An antibody Fv against a ribonuclease P protein component

The starting design is an antibody Fv whose heavy and light chains sit against the ribonuclease P protein component from Chromatiales, or possibly one domain of it. All structures and binding changes here are computed from predicted interfaces, and none is measured.

Target sequence: MVLYRPNDLDRPRLGLAIAKKCARRAVERNRLKRLARESFRRAYYRLPAVDIVVLCAQGAPQESNQRLFDVLERAWAHIGTSSCVES

Starting design: VH: QVQLVQSGAEVKKPGASVKVSCKASGYTDTEYSMHWVRQAPGQRLEWMGDIDFEYDVPGYNQKFKGRVTITRDTSASTAYMELSSLRSEDTAVYYCARKYSFRIDSWGQGTLVTVSS VL: DIVMTQSPLSLPVTPGEPASISCRSRQSLVNSNGNIYLAWYLQKPGQSPQLLIYKGSNRFSGVPDRFSGSGSGTDFTLKISRVEAEDVGVYYCFQYLRKPSTFGGGTKLEIK

Residues are numbered sequentially along each chain, without an antibody numbering scheme. Heavy CDR-H2 lies against the target's helical residues Phe40, Arg41, Tyr44 and Tyr45 and reaches Arg13 and Leu14 on a strand. Heavy Asp52 and Glu54 form salt bridges with target Arg11. Heavy CDR-H3 and light CDR-L1 meet the target loop around Asp8, Leu9 and Asp10, while light CDR-L3 touches Tyr45. Each mutant carries one swap and is compared with the working design, the best found up to that point.

Mutant 1. Heavy Y55D replaces a CDR-H2 tyrosine that rests against target Arg13, Leu14, Phe40 and Tyr44. It hydrogen-bonds to the backbone of Leu14, and its own backbone bonds to Arg41. Per the model, the swap probably lowers affinity sharply, and it is dropped. The mutant cannot be placed reliably on the target, so its contacts are unknown. A short, charged aspartate presumably cannot fill the partly hydrophobic space that the ring occupies.

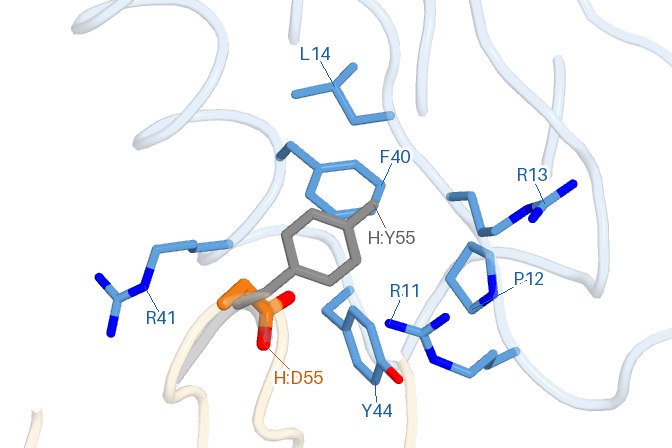
Heavy Y55D laid onto the earlier design's pose, with the old side chain gray, the new one orange and target residues, including Arg13, Leu14, Phe40 and Tyr44, blue. Only one of the repeated predictions is pictured each time, with dashes for its possible hydrogen bonds; the description keeps to bonds found in a majority of the models.

Mutant 2. Light L38F changes a CDR-L1 leucine that has no lasting contact with the target. With the working design as the baseline, predicted affinity stays about level, and leucine is retained. Phenylalanine makes no stable contact either, so its extra bulk apparently adds nothing to the interface.

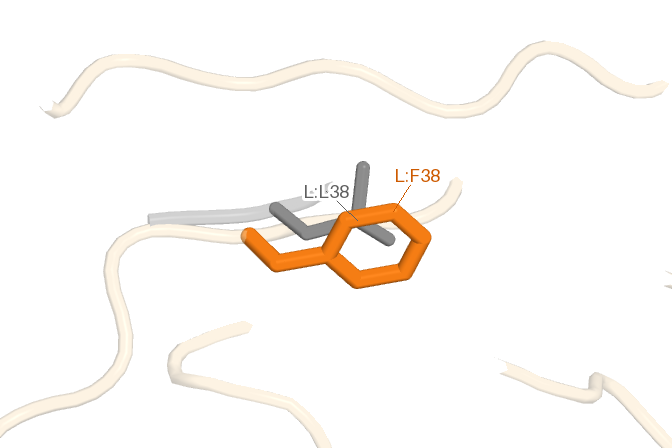
Light L38F, with no target residue near enough to draw.

Mutant 3. Light S28V alters another CDR-L1 residue with no consistent hold on the target. The computed verdict is a probably neutral change, and it is not kept. Valine finds no regular partner. Light Asn35 gains a hydrogen bond to target Asp8, without evident benefit.

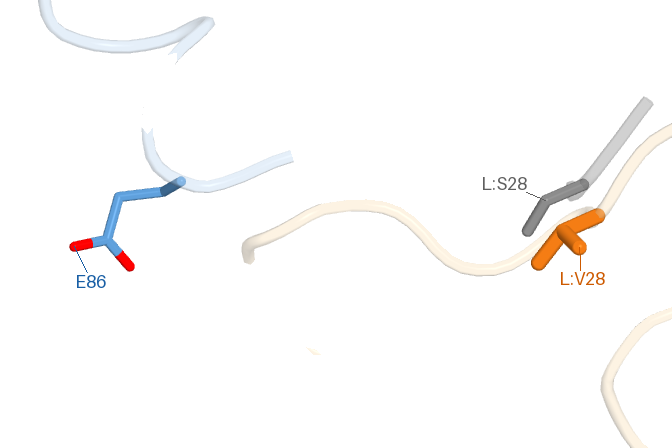
Light S28V, shown with target Glu86.

Mutant 4. Heavy Y55E returns to the tyrosine lodged among target Arg13, Leu14, Phe40 and Tyr44. The model suggests that this swap lowers affinity, so tyrosine stays. Glutamate still lies against Arg13 and Phe40, bonds to the Leu14 backbone and adds a salt bridge with target Arg37. However, the packing against Leu14 and Tyr44 and the backbone bond to Arg41 disappear. Heavy Asp52 gains contact with Arg11, and heavy Val57 gives up Tyr45 while picking up Phe40. Glutamate's reach may explain why it fares less badly than aspartate, but an ion pair seems a poor substitute for the ring.

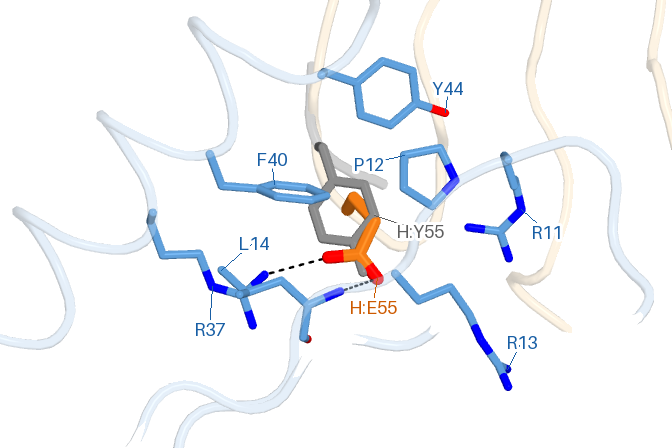
Heavy Y55E, with target residues including Arg13, Leu14, Arg37, Phe40 and Tyr44.

Mutant 5. Light K99M replaces a CDR-L3 lysine that lies against target Tyr45. Measured against the working design in the model, it raises predicted affinity and is carried forward. Methionine keeps the Tyr45 contact, probably offering the ring a similar flexible chain without a charge that is costly to shield from water. Elsewhere, heavy Phe102 gains a backbone hydrogen bond to target Asp10 and loses contact with Asp8.

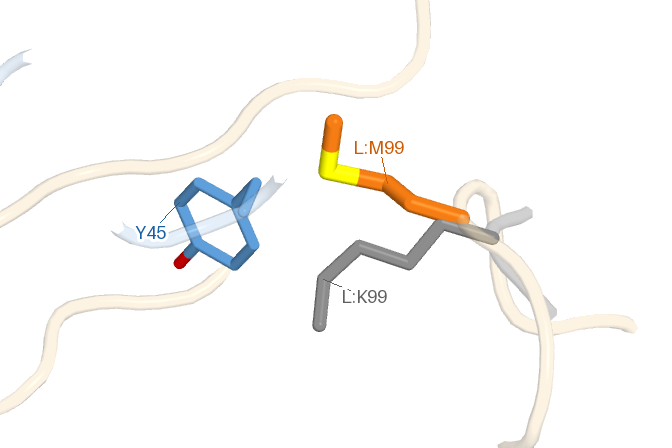
Light K99M beside target Tyr45.

Mutant 6. Heavy P58A changes a CDR-H2 proline that only grazes target Tyr45. The prediction marks it as probably neutral, and proline remains. Alanine is just as marginal a neighbor, while heavy Asp50 now presses against Tyr45. The loop apparently tolerates a small residue without proline's rigidity.

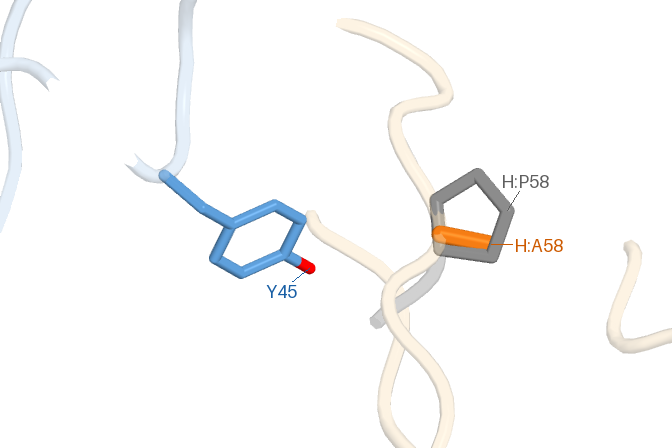
Heavy P58A beside target Tyr45.

Mutant 7. Light S32Y enlarges a CDR-L1 serine in faint contact with target Ser83. Per the model, it probably leaves affinity unchanged, and it is set aside. Tyrosine settles against target Pro48. Aromatic rings often pair well with proline, but this contact may be too peripheral to matter.

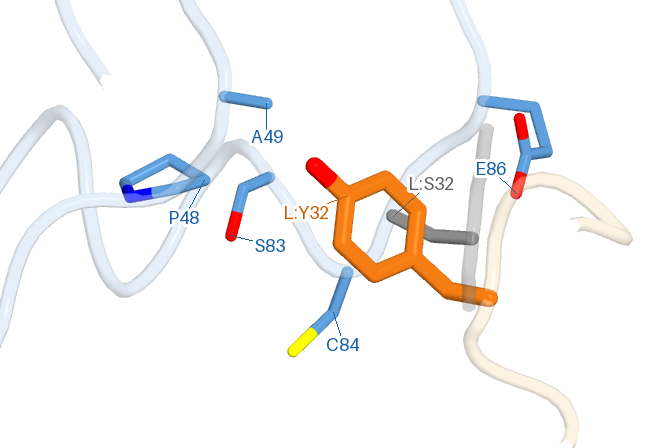
Light S32Y, with target residues including Pro48, Ala49 and Ser83.

Mutant 8. Light Y37F removes the hydroxyl from a CDR-L1 ring that rests on target Asp10. Relative to the working design, predicted affinity rises, and the swap is adopted. Phenylalanine preserves the contact. Light Asn33 gains hydrogen bonds to the backbones of target Asn7 and Ala49, and heavy Phe102 regains Asp8. The hydroxyl had no evident bonding partner on the target, so removing it may let the loops sit closer.

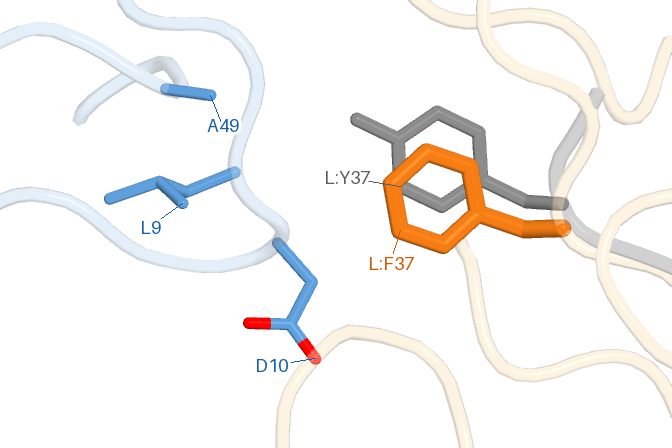
Light Y37F, with target Leu9, Asp10 and Ala49.

Mutant 9. Heavy P58L puts a branched side chain in place of the proline at the edge of target Tyr45. The computed result is probably a far weaker binder, and the mutant is discarded. Leucine itself still only brushes Tyr45, but heavy Val57 and Gly59 lose their backbone hydrogen bonds to that residue, and heavy Asp52 loses its salt bridge with Arg11. Since alanine is tolerated, the likely cause is bulk that disturbs the seating of CDR-H2.

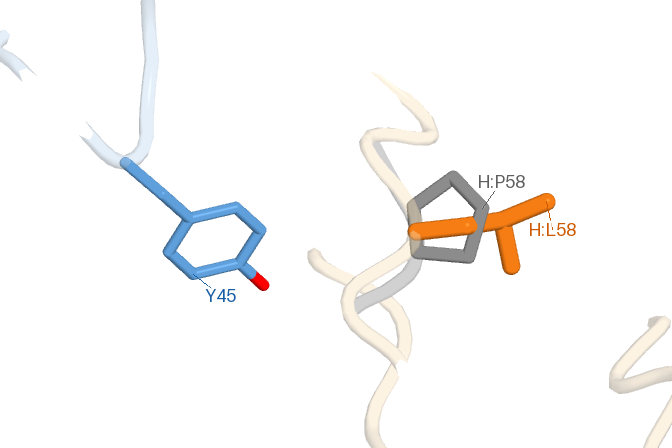
Heavy P58L beside target Tyr45.

Mutant 10. Heavy I104M changes a CDR-H3 isoleucine with no persistent target contact. According to the model, it probably boosts affinity, and it joins the working design. Methionine has no persistent contact either, and heavy Phe102 again lets go of target Asp8. The contacts do not explain the gain, though an indirect effect on loop shape is possible.

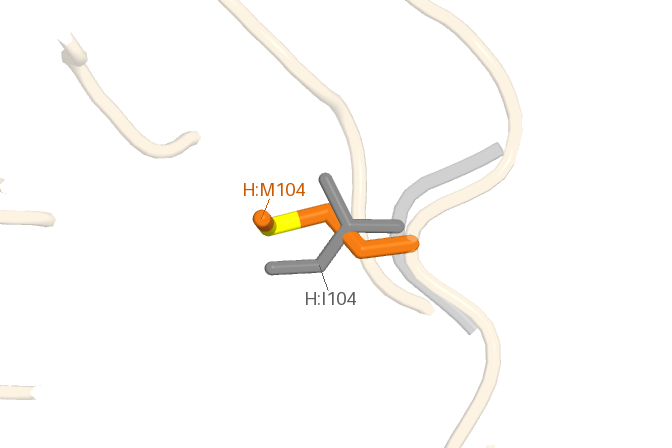
Heavy I104M, with no target residue near enough to draw.

Mutant 11. Heavy S101G strips the side chain from a CDR-H3 serine that lightly touches target Leu9 and Asp10. With the working design as the baseline, predicted affinity falls, and the swap is rejected. Glycine only skims Asp10, and neighboring heavy Phe102 loses its backbone hydrogen bond to that residue. Without a side chain here, the loop may be too flexible and offer Leu9 too little surface.

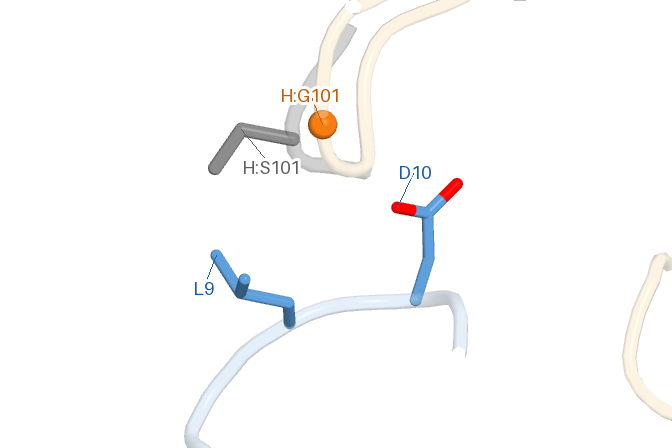
Heavy S101G, with target Leu9 and Asp10.

Mutant 12. Heavy P58A is tried again on the current working design, where the proline still sits at the fringe of target Tyr45. The forecast is once more a probably neutral change, and proline is kept. Alanine makes the same glancing contact, which supports the idea that small size matters more here than the proline ring.

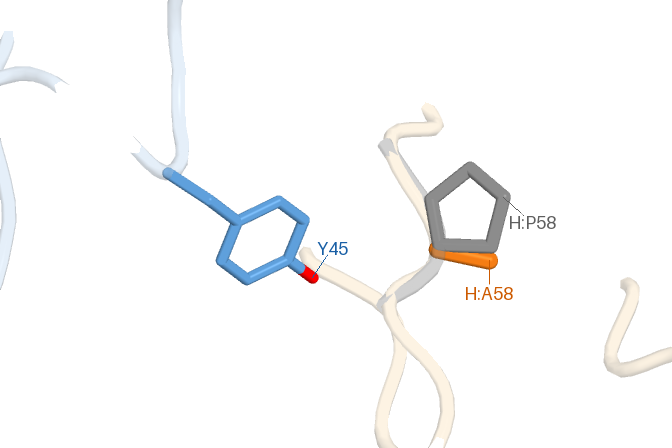
Heavy P58A in the later background, beside target Tyr45.

Mutant 13. Heavy S101R lengthens the serine that skirts target Leu9 and Asp10. Per the model, it probably strengthens binding, and it is carried forward. Arginine lies against Leu9, and heavy Phe102 recovers its contact with Asp8. The new positive charge comes close to target Arg13, which would ordinarily be unfavorable. Packing by arginine's long hydrocarbon stem may outweigh that repulsion, consistent with the predicted loss for glycine.

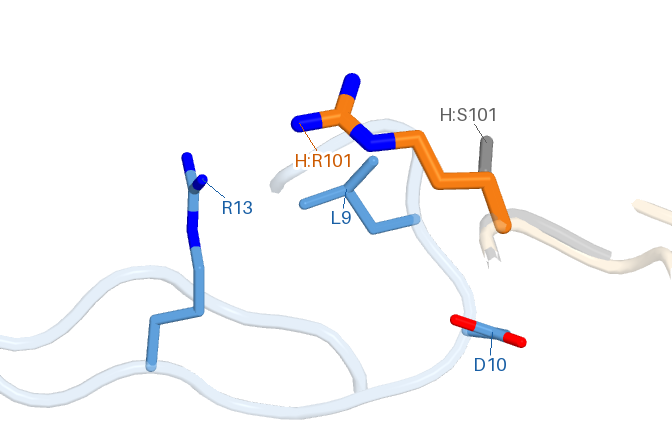
Heavy S101R, with target Leu9, Asp10 and Arg13.

Mutant 14. Heavy E31D shortens a CDR-H1 glutamate that just reaches target Arg11 and Arg13. Compared with the working design, predicted affinity holds near baseline, so glutamate stays. Aspartate makes no lasting contact, suggesting that the original touch contributes little despite the complementary charges.

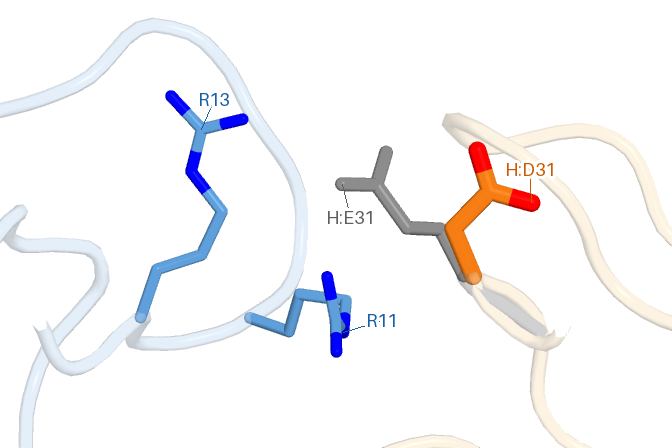
Heavy E31D, with target Arg11 and Arg13.

Mutant 15. Light M99L replaces the methionine introduced against target Tyr45. The model rates it as probably neutral, and methionine is retained. Leucine also rests on the ring, so either uncharged, hydrophobic side chain seems to serve. Heavy Phe102 loses Asp8, a contact that comes and goes without tracking the outcomes.

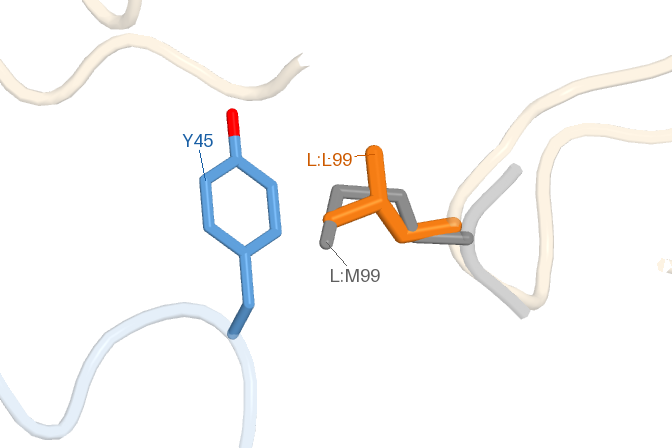
Light M99L beside target Tyr45.

Mutant 16. Heavy Y55W substitutes a larger aromatic for the tyrosine that spans target Arg13, Leu14, Phe40 and Tyr44. Per the model, it probably weakens binding, and it is not adopted. Tryptophan contacts Leu14, Arg37, Phe40 and Arg41 and keeps the backbone bond to Arg41. It loses Arg13, Tyr44 and the hydrogen bond to the Leu14 backbone. Taken with the acidic swaps, this suggests that the site needs tyrosine's particular combination of ring size and hydroxyl placement.

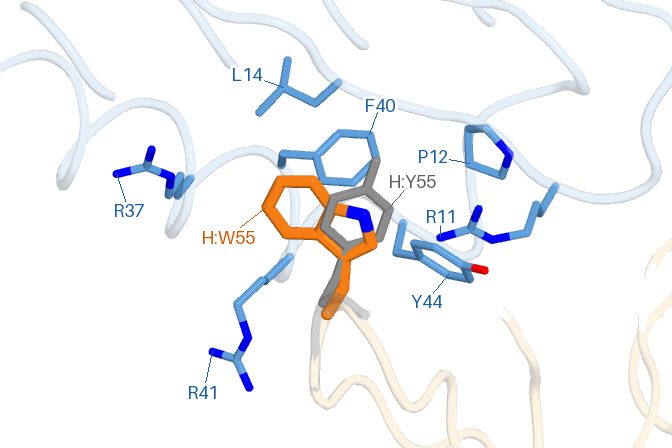
Heavy Y55W, with target residues including Leu14, Arg37, Phe40, Arg41 and Tyr44.

The best design overall is mutant 13, which combines light K99M and Y37F with heavy I104M and S101R. It is predicted to bind far better than the starting design, with a confidently modelled interface.

Final design: VH: QVQLVQSGAEVKKPGASVKVSCKASGYTDTEYSMHWVRQAPGQRLEWMGDIDFEYDVPGYNQKFKGRVTITRDTSASTAYMELSSLRSEDTAVYYCARKYRFRMDSWGQGTLVTVSS VL: DIVMTQSPLSLPVTPGEPASISCRSRQSLVNSNGNIFLAWYLQKPGQSPQLLIYKGSNRFSGVPDRFSGSGSGTDFTLKISRVEAEDVGVYYCFQYLRMPSTFGGGTKLEIK

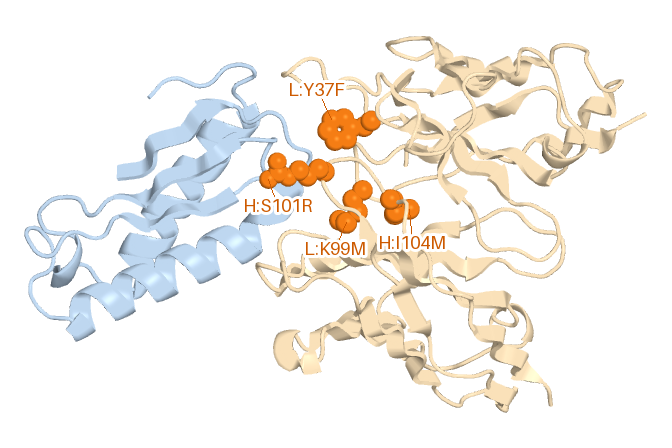
The whole final complex, with the target pale blue, the binder pale orange and side chains that differ from the start as orange spheres.

The predictions favor an intact CDR-H2 against the target's helical face and adjoining strand. Heavy position 55 does best as tyrosine, and heavy position 58 as proline or alanine, leaving its neighbors' backbones free to bond with target Tyr45. Heavy Asp50, Asp52 and Glu54 supply polar partners for Tyr45, Tyr44 and Arg11, although they were never varied. Beside Tyr45, light position 99 favors an uncharged, hydrophobic side chain such as methionine or leucine.

At the target's Asp8 to Asp10 loop, the predictions favor phenylalanine at light position 37 and arginine reaching Leu9 from heavy position 101. These accompany the unvaried heavy Phe102 and the salt bridge from heavy Lys99 to Asp10. Methionine is preferred at heavy position 104, for reasons the contacts leave open. The modelled results argue against acids or tryptophan at heavy 55, leucine's bulk at heavy 58 and glycine at heavy 101, and they show little return from the swaps tried at the margins of the interface.